# Designing a minibinder against an Hsp20 family protein

A tryptophan on a β-strand is the most distinctive residue of this binding site, which also takes in neighbouring strands and a helical stretch bearing phenylalanines. The target is an Hsp20/alpha crystallin family protein from unclassified Gemmatimonadaceae, and the binder is an 84-residue minibinder. All structures and effects on binding here are a model's predictions, plausible perhaps, but never measured.

Target sequence: MVYRTTLSPIGSLRRELDRFFDDAVARVAPITASWTPAVDIRETKDAWEFAVEIPGVDPAQVEVTAEARVLKIRGQKEIVRKEGDEDARWLSTERISGAFERSFRLPAQVREDAIEARYAHGVLTVTVPKAEVPARKIEVRTV

Starting binder: RLIVDEASFEAIAEMTPSNRDAFALLFDDALARAAQAFNNRPDPDGPQVQFTYTLRDGDQIIFIFEIDPDGNLRLRIRYDRRRR

Predicted structure:
């Protein structure tokens, strides 16, 4: 039991969570992206891993950023369709193209400066290493 | 508008510090998935959508979303501890 009994820990957490939920709703409704890629998320002992499914995307058109502990994965998927071919006609076109974005708030103990991204087989793999909390020696003052 | 039920706050308070540290990331994922599911198939009956995340220690965080009759997005969070 905390030696202070007049303030509920749940009450303080509730106010922070209310703000957290309000901020999340504003962030998750992006209106500039044309589509949202599927993402698999995995936690290991040493890292958070994101597998972002962006088939047919040029990796030069992908931007991965981490700022203020927000991971953003955004880019542009272009589909070049040949026109003016007298021997061919497009009968149906349904592949999704255009701008894409996914965002995630990262946990507190990560190394943003060591994030790595690798693209293979239409999947962008982003690895966010965990940070260790350094032990600190607490100096005892004598005066 | 997002409406979070009362029991959800208690579920979050029960999480270990390590699992609570992951909560924001997992919630951002669950919310984006819920928004996409409801945008693709707006159903007047508003069936709920549920996402379950199993953490490294075996505990589970469950996010349950539904659209209420007034059009608000409702969220229930459950936290199931692995038996130890």
């Amino acid at each position: 039991m905390v030696y202070r009994t007049t303030l509920s820990p749940i009450g303080s957490l509730r106010r922070e969570l209310d703000r957290f939920f309000d901020d999340a709703v504003a962030r998750v409704a992006p209106i500039t992206a044309s589509w949202t890629p599927a993402v698999d998320i995995r936690e290991t002992k040493d890292a958070w891993e994101f597998a972002v499914e962006i088939p047919g995307v040029d990796p030069a058109q992908v931007e991965v950023t981490a700022e203020a502990r927000v991971l953003k994965i955004r880019g542009q998927k272009e589909i070049v369709r040949k026109e003016g071919d007298e021997d061919a006609r497009w009968l149906s076109t349904e592949r999704i193209s255009g701008a894409f974005e996914r965002s995630f708030r990262l946990p507190a103990q990560v190394r943003e400066d060591a994030i790595e991204a690798r693209y293979a087989h239409g999947v962008l793999t982003v690895t966010v290493p965990k940070a260790e909390v350094p032990a600190r020696k607490i100096e005892v003052r004598t005066v | 508008r997002l409406i979070v039920d009362e029991a959800s706050f208690e579920a979050i308070a029960e999480m270990t510090p390590s699992n609570r540290d992951a909560f924001a990331l997992l919630f951002d994922d669950a919310l984006a998935r819920a928004a996409q599911a409801f945008n693709n198939r707006p159903d007047p009956d508003g069936p709920q959508v549920q996402f379950t995340y199993t953490l490294r220690d075996g505990d589970q965080i469950i996010f349950i979303f539904e659209i209420d009759p007034d059009g608000n997005l409702r969220l229930r969070i459950r936290y199931d501890r692995r038996r130890r």

The binder's second helix lies between the target's helical residues Phe20, Phe21 and Ala24 and its strand residues Ile41, Trp48, Phe50 and Arg105. The binder's first helix meets target Arg14 and Leu17. Each mutant is compared with the template, the best design so far, which at first is the starting binder.

## D21P and L25E

This pair is predicted to destabilize the complex severely. In the binder's second helix, Asp21 rests on target Pro107 and hydrogen-bonds to the backbone of Ala108, while Leu25 sits among target Ile41, Trp48, Phe50 and Pro107. The mutant has no reliable modelled pose. A charge in a hydrophobic pocket and a proline in a helix are both plausible causes.

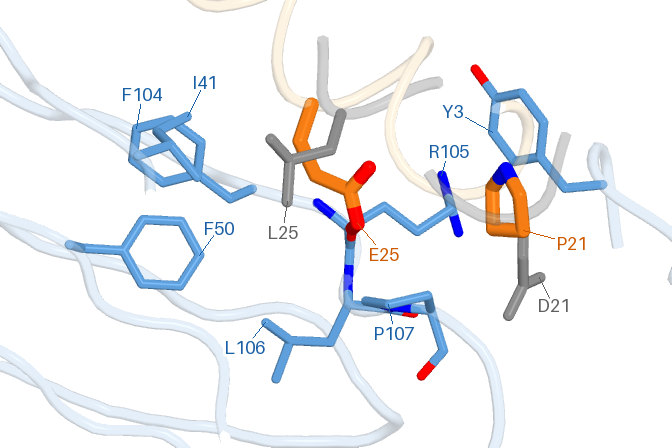
L25E and D21P near target Ile41, Phe50 and Pro107, with old side chains in gray, new ones in orange and target residues in blue. These views use one predicted model apiece and draw its polar contacts as dashes; the discussion ignores those that don't recur across predictions.

## F9Y

Predicted stability is essentially unchanged, so the template stays. Phe9, in the binder's first helix, lies against target Arg14 and Leu17. Tyrosine keeps these, reaches Phe21 and hydrogen-bonds to Asp18. Binder residues 21 and 25 lose hydrogen bonds to the target backbone, which may offset the gain.

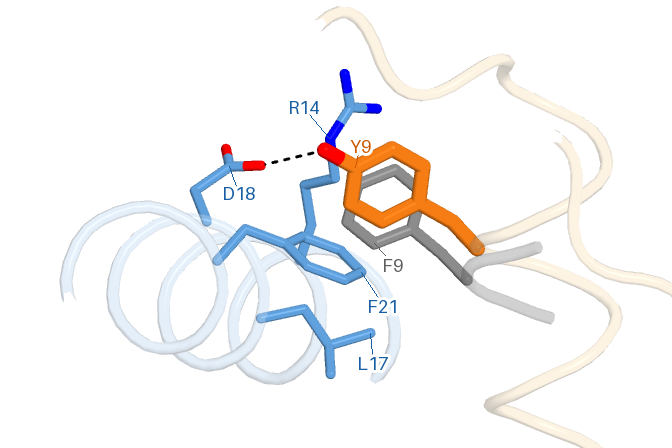
F9Y with target Arg14, Leu17, Asp18 and Phe21.

## E6Q and R56N

Together these replacements are predicted to destabilize the complex. In the binder's first helix, Glu6 trades its salt bridge with target Arg14 for a neutral hydrogen bond. In a binder loop, Arg56 lies along target Glu43, Thr44 and Lys45, whereas asparagine only hydrogen-bonds to the Glu43 backbone. Removing the positive charge near target Lys130 apparently does not repay these losses.

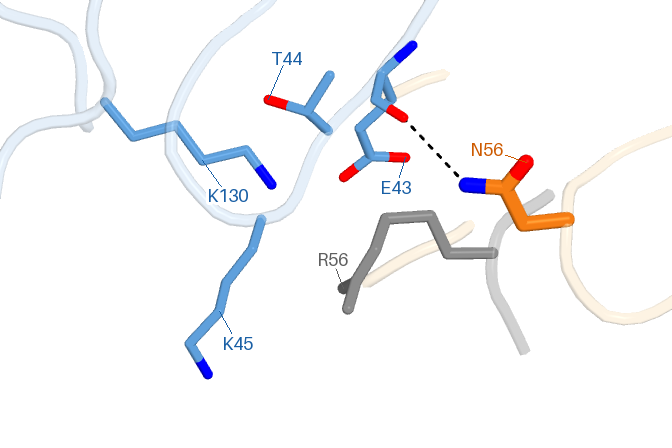
R56N with target Glu43, Thr44, Lys45 and Lys130.

## A24I

This replacement is predicted to stabilize the complex greatly, and the mutant becomes the template. Ala24, in the binder's second helix, touches target Phe20 and Arg105. Isoleucine keeps both and extends to Pro107, probably filling space that a methyl group leaves empty. Nearby, binder Asp21 settles against target Trp48 and binder Leu26 against Ile41. The gain comes even though residues 21 and 25 lose their hydrogen bonds to the target backbone.

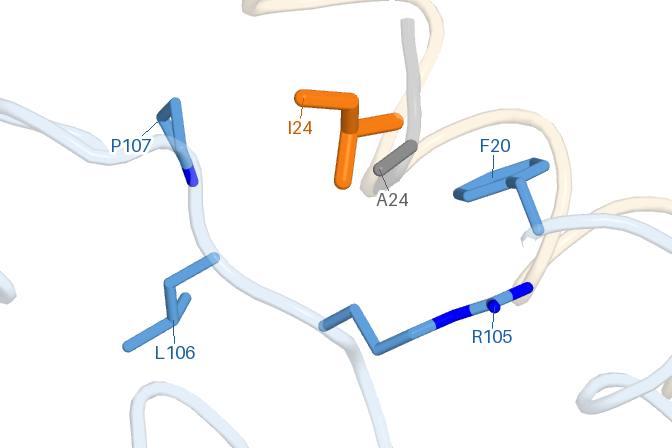
A24I with target Phe20, Arg105, Leu106 and Pro107.

## A32L

The model predicts that this mutant destabilizes the complex. Ala32, further along the binder's second helix, touches target Arg102, and leucine adds Val28. However, binder Asp28 swaps its salt bridge with target Arg105 for one with Arg27, and binder Asp29 leaves Phe104. The extra bulk may disturb the helix's fit against the strand.

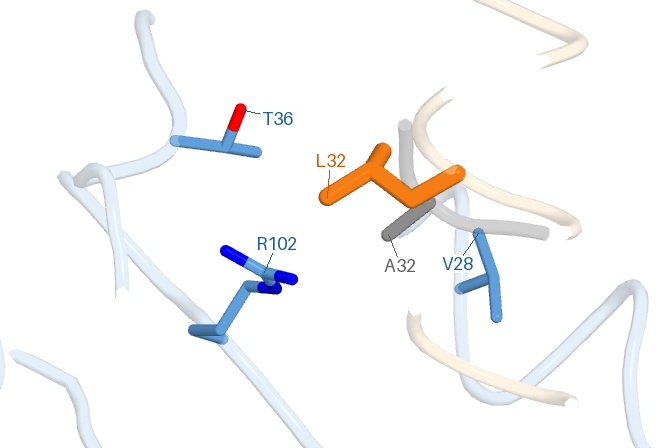
A32L with target Val28, Thr36 and Arg102.

## L2F and D28S

A large destabilization is predicted. On the binder's first strand, Phe2 keeps the leucine's contact with target Phe21 and adds Val25. In the second helix, Ser28 preserves the aspartate's hydrogen bond to the target Arg105 backbone but cannot form its salt bridge. Binder Ile24 also loses target Pro107. The missing charge is a reasonable suspect, although the replacements are not tested separately.

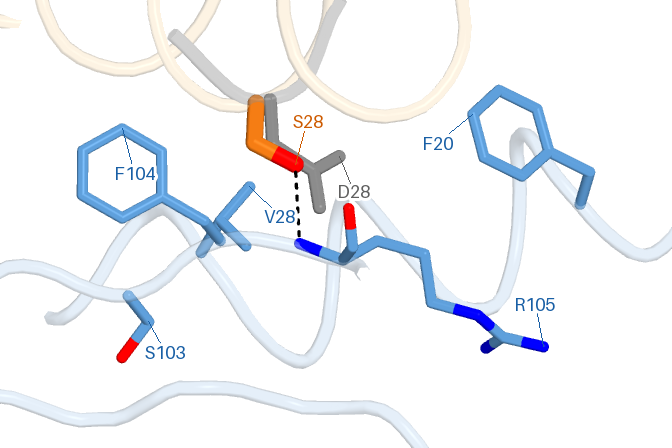
D28S with target Val28, Phe104 and Arg105.

## R20I and F23H

These replacements are predicted to destabilize the complex sharply. Both lie in the binder's second helix, where Arg20 leans on target Leu13 and Phe23 on target Phe20 and Phe21. Neither new residue holds a lasting contact. The pose shifts, and binder Val4, Phe9 and Ile12 leave target Phe21. Histidine may be too polar for this aromatic cluster, but R20I could also contribute.

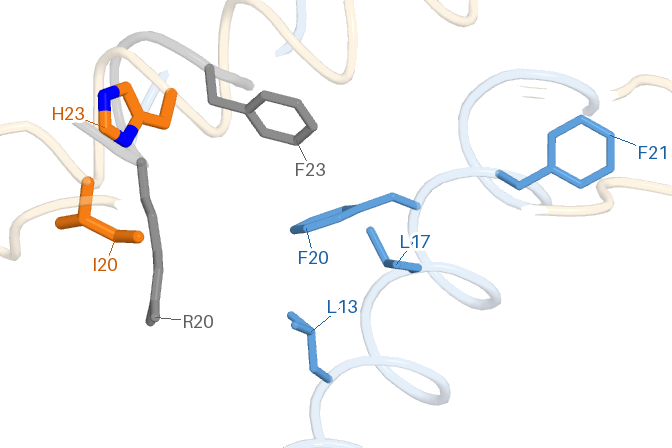
F23H and R20I with target Leu13, Leu17, Phe20 and Phe21.

## F9W

Tryptophan here is predicted to destabilize the complex. In the current template, binder Phe9 touches target Arg14, Leu17 and Phe21, and the larger ring meets the same residues. The contacts do not explain the result.

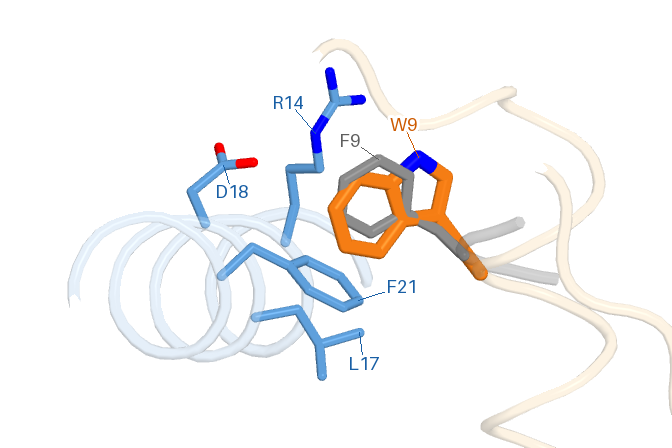
F9W with target Arg14, Leu17, Asp18 and Phe21.

## F23V and L31M

The complex is predicted to be strongly destabilized. In the binder's second helix, Met31 keeps the leucine's contacts with target Ala24 and Val28 and adds Val25, but Val23 loses hold of target Phe20 and Phe21. Binder Ile24 also slips off Pro107. Both mutants lacking Phe23 lose its aromatic contacts, which suggests that the ring matters, though each carries another replacement.

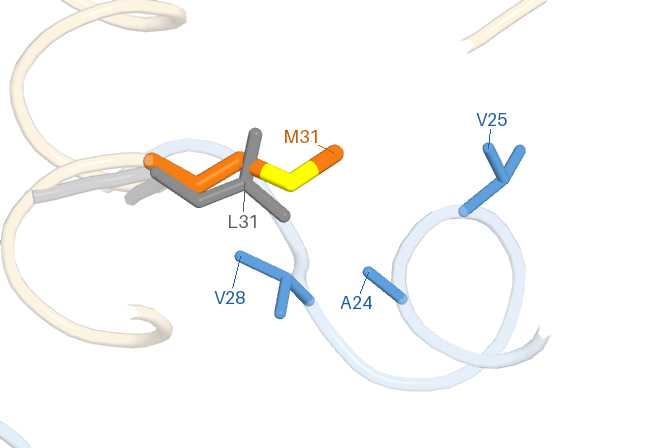
L31M with target Ala24, Val25 and Val28, the old binder overlaid on the new pose.

## L26M

Though chemically conservative, this replacement is predicted to destabilize the complex greatly. Leu26, in the binder's second helix, rests on target Ile41. Methionine makes no persistent contact with the target, and binder Ile24 loses Pro107. Leucine's branched shape may help seat the helix in a way that a flexible chain cannot.

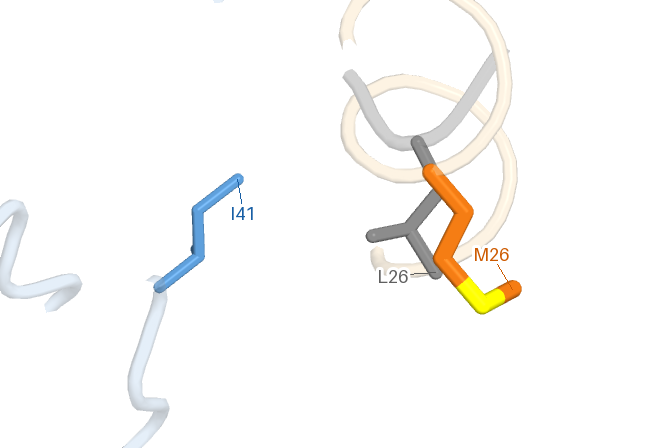
L26M beside target Ile41.

## F9L

This mutant is predicted to be about as stable as the template, which is retained. Binder Leu9 still covers target Arg14 and Leu17, but both it and binder Ile12 lose Phe21. An aromatic ring appears dispensable at position 9.

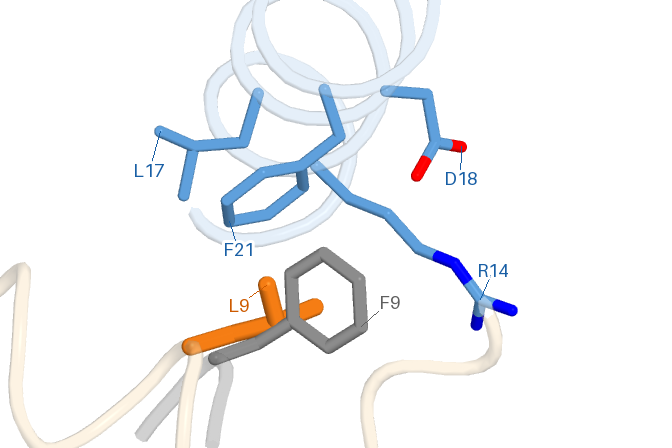
F9L with target Arg14, Leu17, Asp18 and Phe21.

## L26A

The prediction is a severe destabilization. Binder Ala26 no longer reaches target Ile41, and binder Leu25 loses that residue too. Binder Phe23 also leaves target Phe21, and Ile24 leaves Pro107. Since both alanine and methionine fare badly, position 26 seems to need leucine's particular shape as well as its hydrophobicity.

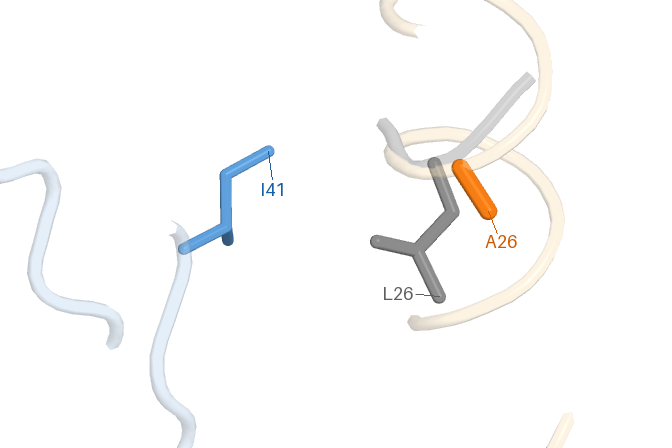
L26A beside target Ile41.

## A22V

This small enlargement is predicted to destabilize the complex strongly. Ala22, in the binder's second helix, faces target Trp48. Valine still touches the ring, but binder Asp21 loses Trp48, Ile24 loses Pro107 and Leu26 loses Ile41. These are the contacts that arrived with A24I, so valine may be wedging the helix out of position.

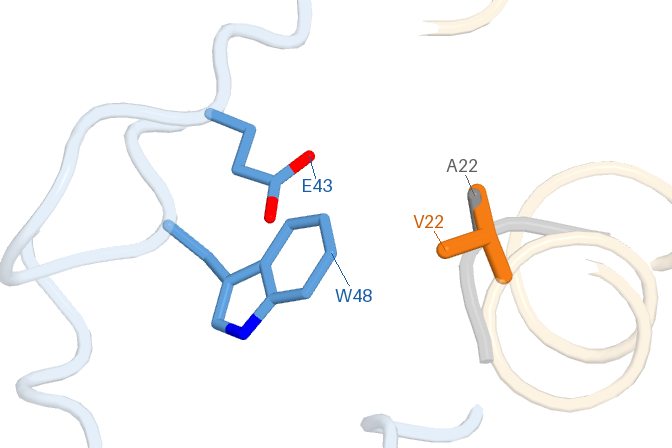
A22V with target Glu43 and Trp48.

## A13W and S18R

The pair is predicted to be roughly neutral and is not carried forward. Binder Ala13, in the first helix, only grazes target Ile10 and Leu13, whereas tryptophan lies against them. In the second helix, Arg18 turns serine's marginal contact with target Glu43 into a salt bridge, but approaches the like charge of Lys130. These peripheral contacts may be worth little, or gains and costs may cancel.

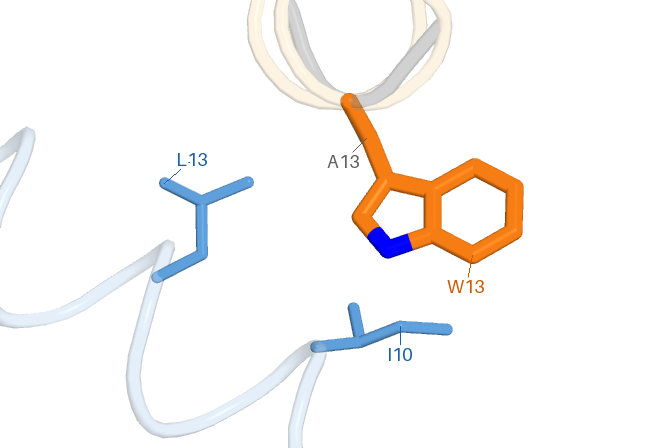
A13W with target Ile10 and Leu13.

## L25I and A32T

This combination is predicted to stabilize the complex, and it becomes the template. Binder Ile25 keeps the leucine's contacts with target Ile41, Trp48 and Phe50 and adds Pro107. Binder Thr32 touches target Arg102, as alanine does. Isoleucine may fit the pocket better, and threonine may be compact enough to avoid the disturbance seen with A32L. Neither can be credited alone.

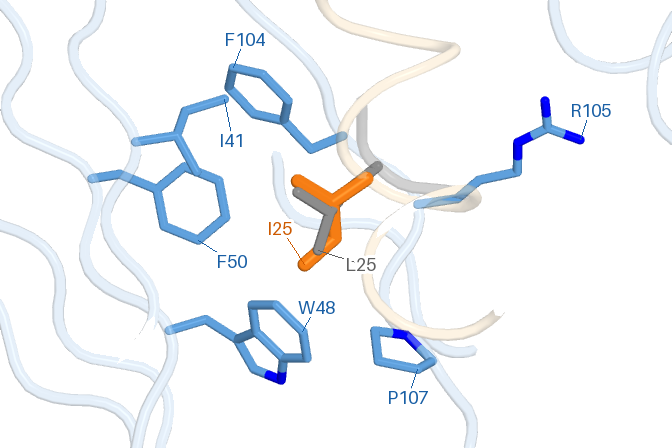
L25I with target Ile41, Trp48, Phe50 and Pro107.

## L2F and A35R

Little change in stability is predicted, and the template stands. Binder Phe2 keeps target Phe21 but this time lacks Val25. Arg35, in the binder's second helix, only brushes target Val25, Val28 and Ala29, adding little to alanine's slight contact with Val28. Tolerance of Phe2 here strengthens the suspicion against D28S, although the template and partner replacement differ.

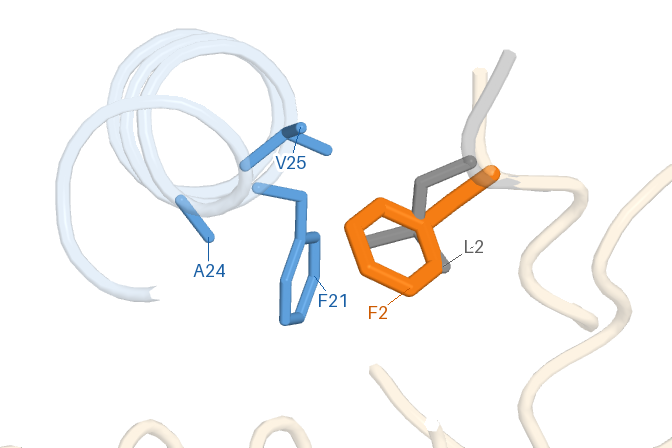
L2F with target Phe21, Ala24 and Val25.

## I25W

The model predicts that this replacement greatly destabilizes the complex. Binder Trp25 keeps target Trp48, Phe50 and Pro107 and reaches Leu71, Phe104, Arg105, Leu106 and Val128, but gives up Ile41. Binder Asp28 also stops packing against Arg105. The indole may be too large for the pocket, a reminder that touching more residues need not mean fitting better.

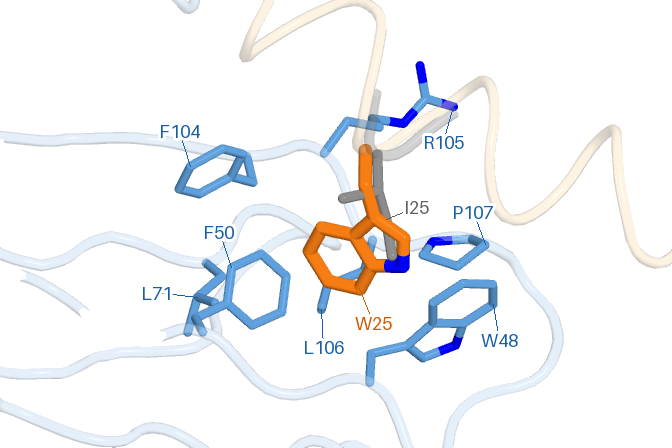
I25W with target Trp48, Phe50, Leu71, Phe104 and Pro107.

## F9Y

On the current template, this replacement is again predicted to leave stability about the same, and it is not adopted. Binder Tyr9 keeps target Arg14, Leu17 and Phe21 and adds a hydrogen bond to Asp18. That bond brings no clear benefit in either background, perhaps because water serves the aspartate equally well.

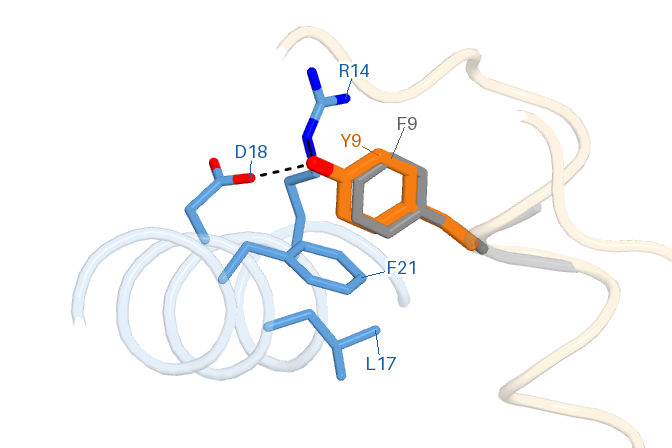
F9Y with target Arg14, Leu17, Asp18 and Phe21.

## The resulting design

The best design carries A24I, L25I and A32T. Its interface is modelled with confidence, and it is predicted to form a far more stable complex than the starting binder.

Final binder: RLIVDEASFEAIAEMTPSNRDAFIILFDDALTRAAQAFNNRPDPDGPQVQFTYTLRDGDQIIFIFEIDPDGNLRLRIRYDRRRR

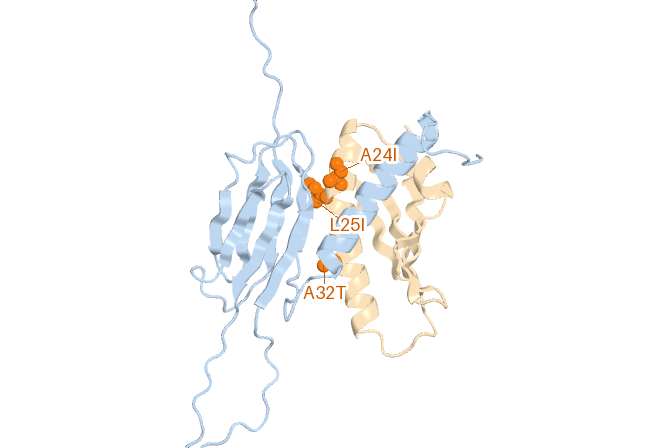
The final complex, with the target in pale blue, the binder in pale orange and side chains that differ from the start as orange spheres.

## What this target wants from a binder

The predictions favor a closely fitted hydrophobic face on the binder's second helix. Isoleucine at 24, spanning target Phe20, Arg105 and Pro107, gives the clearest gain. Around it, they favor alanine at 22 against target Trp48, a branched aliphatic residue at 25 among Ile41, Trp48 and Phe50, and leucine at 26 against Ile41.

Evidence from paired replacements also supports keeping binder Phe23 against target Phe20 and Phe21, Asp28 opposite Arg105, Glu6 opposite Arg14, and Arg56 along Glu43 to Lys45. Position 32 appears to suit a compact residue, while position 9 accepts phenylalanine, tyrosine or leucine.

The predictions disfavor extra bulk in the form of valine at 22, leucine at 32 and tryptophan at 9 or 25, as well as methionine or alanine at 26. Glutamate at 25 combined with proline at 21 is also best avoided. Added contacts at the periphery bring little predicted benefit, so the fit of the central helix comes first.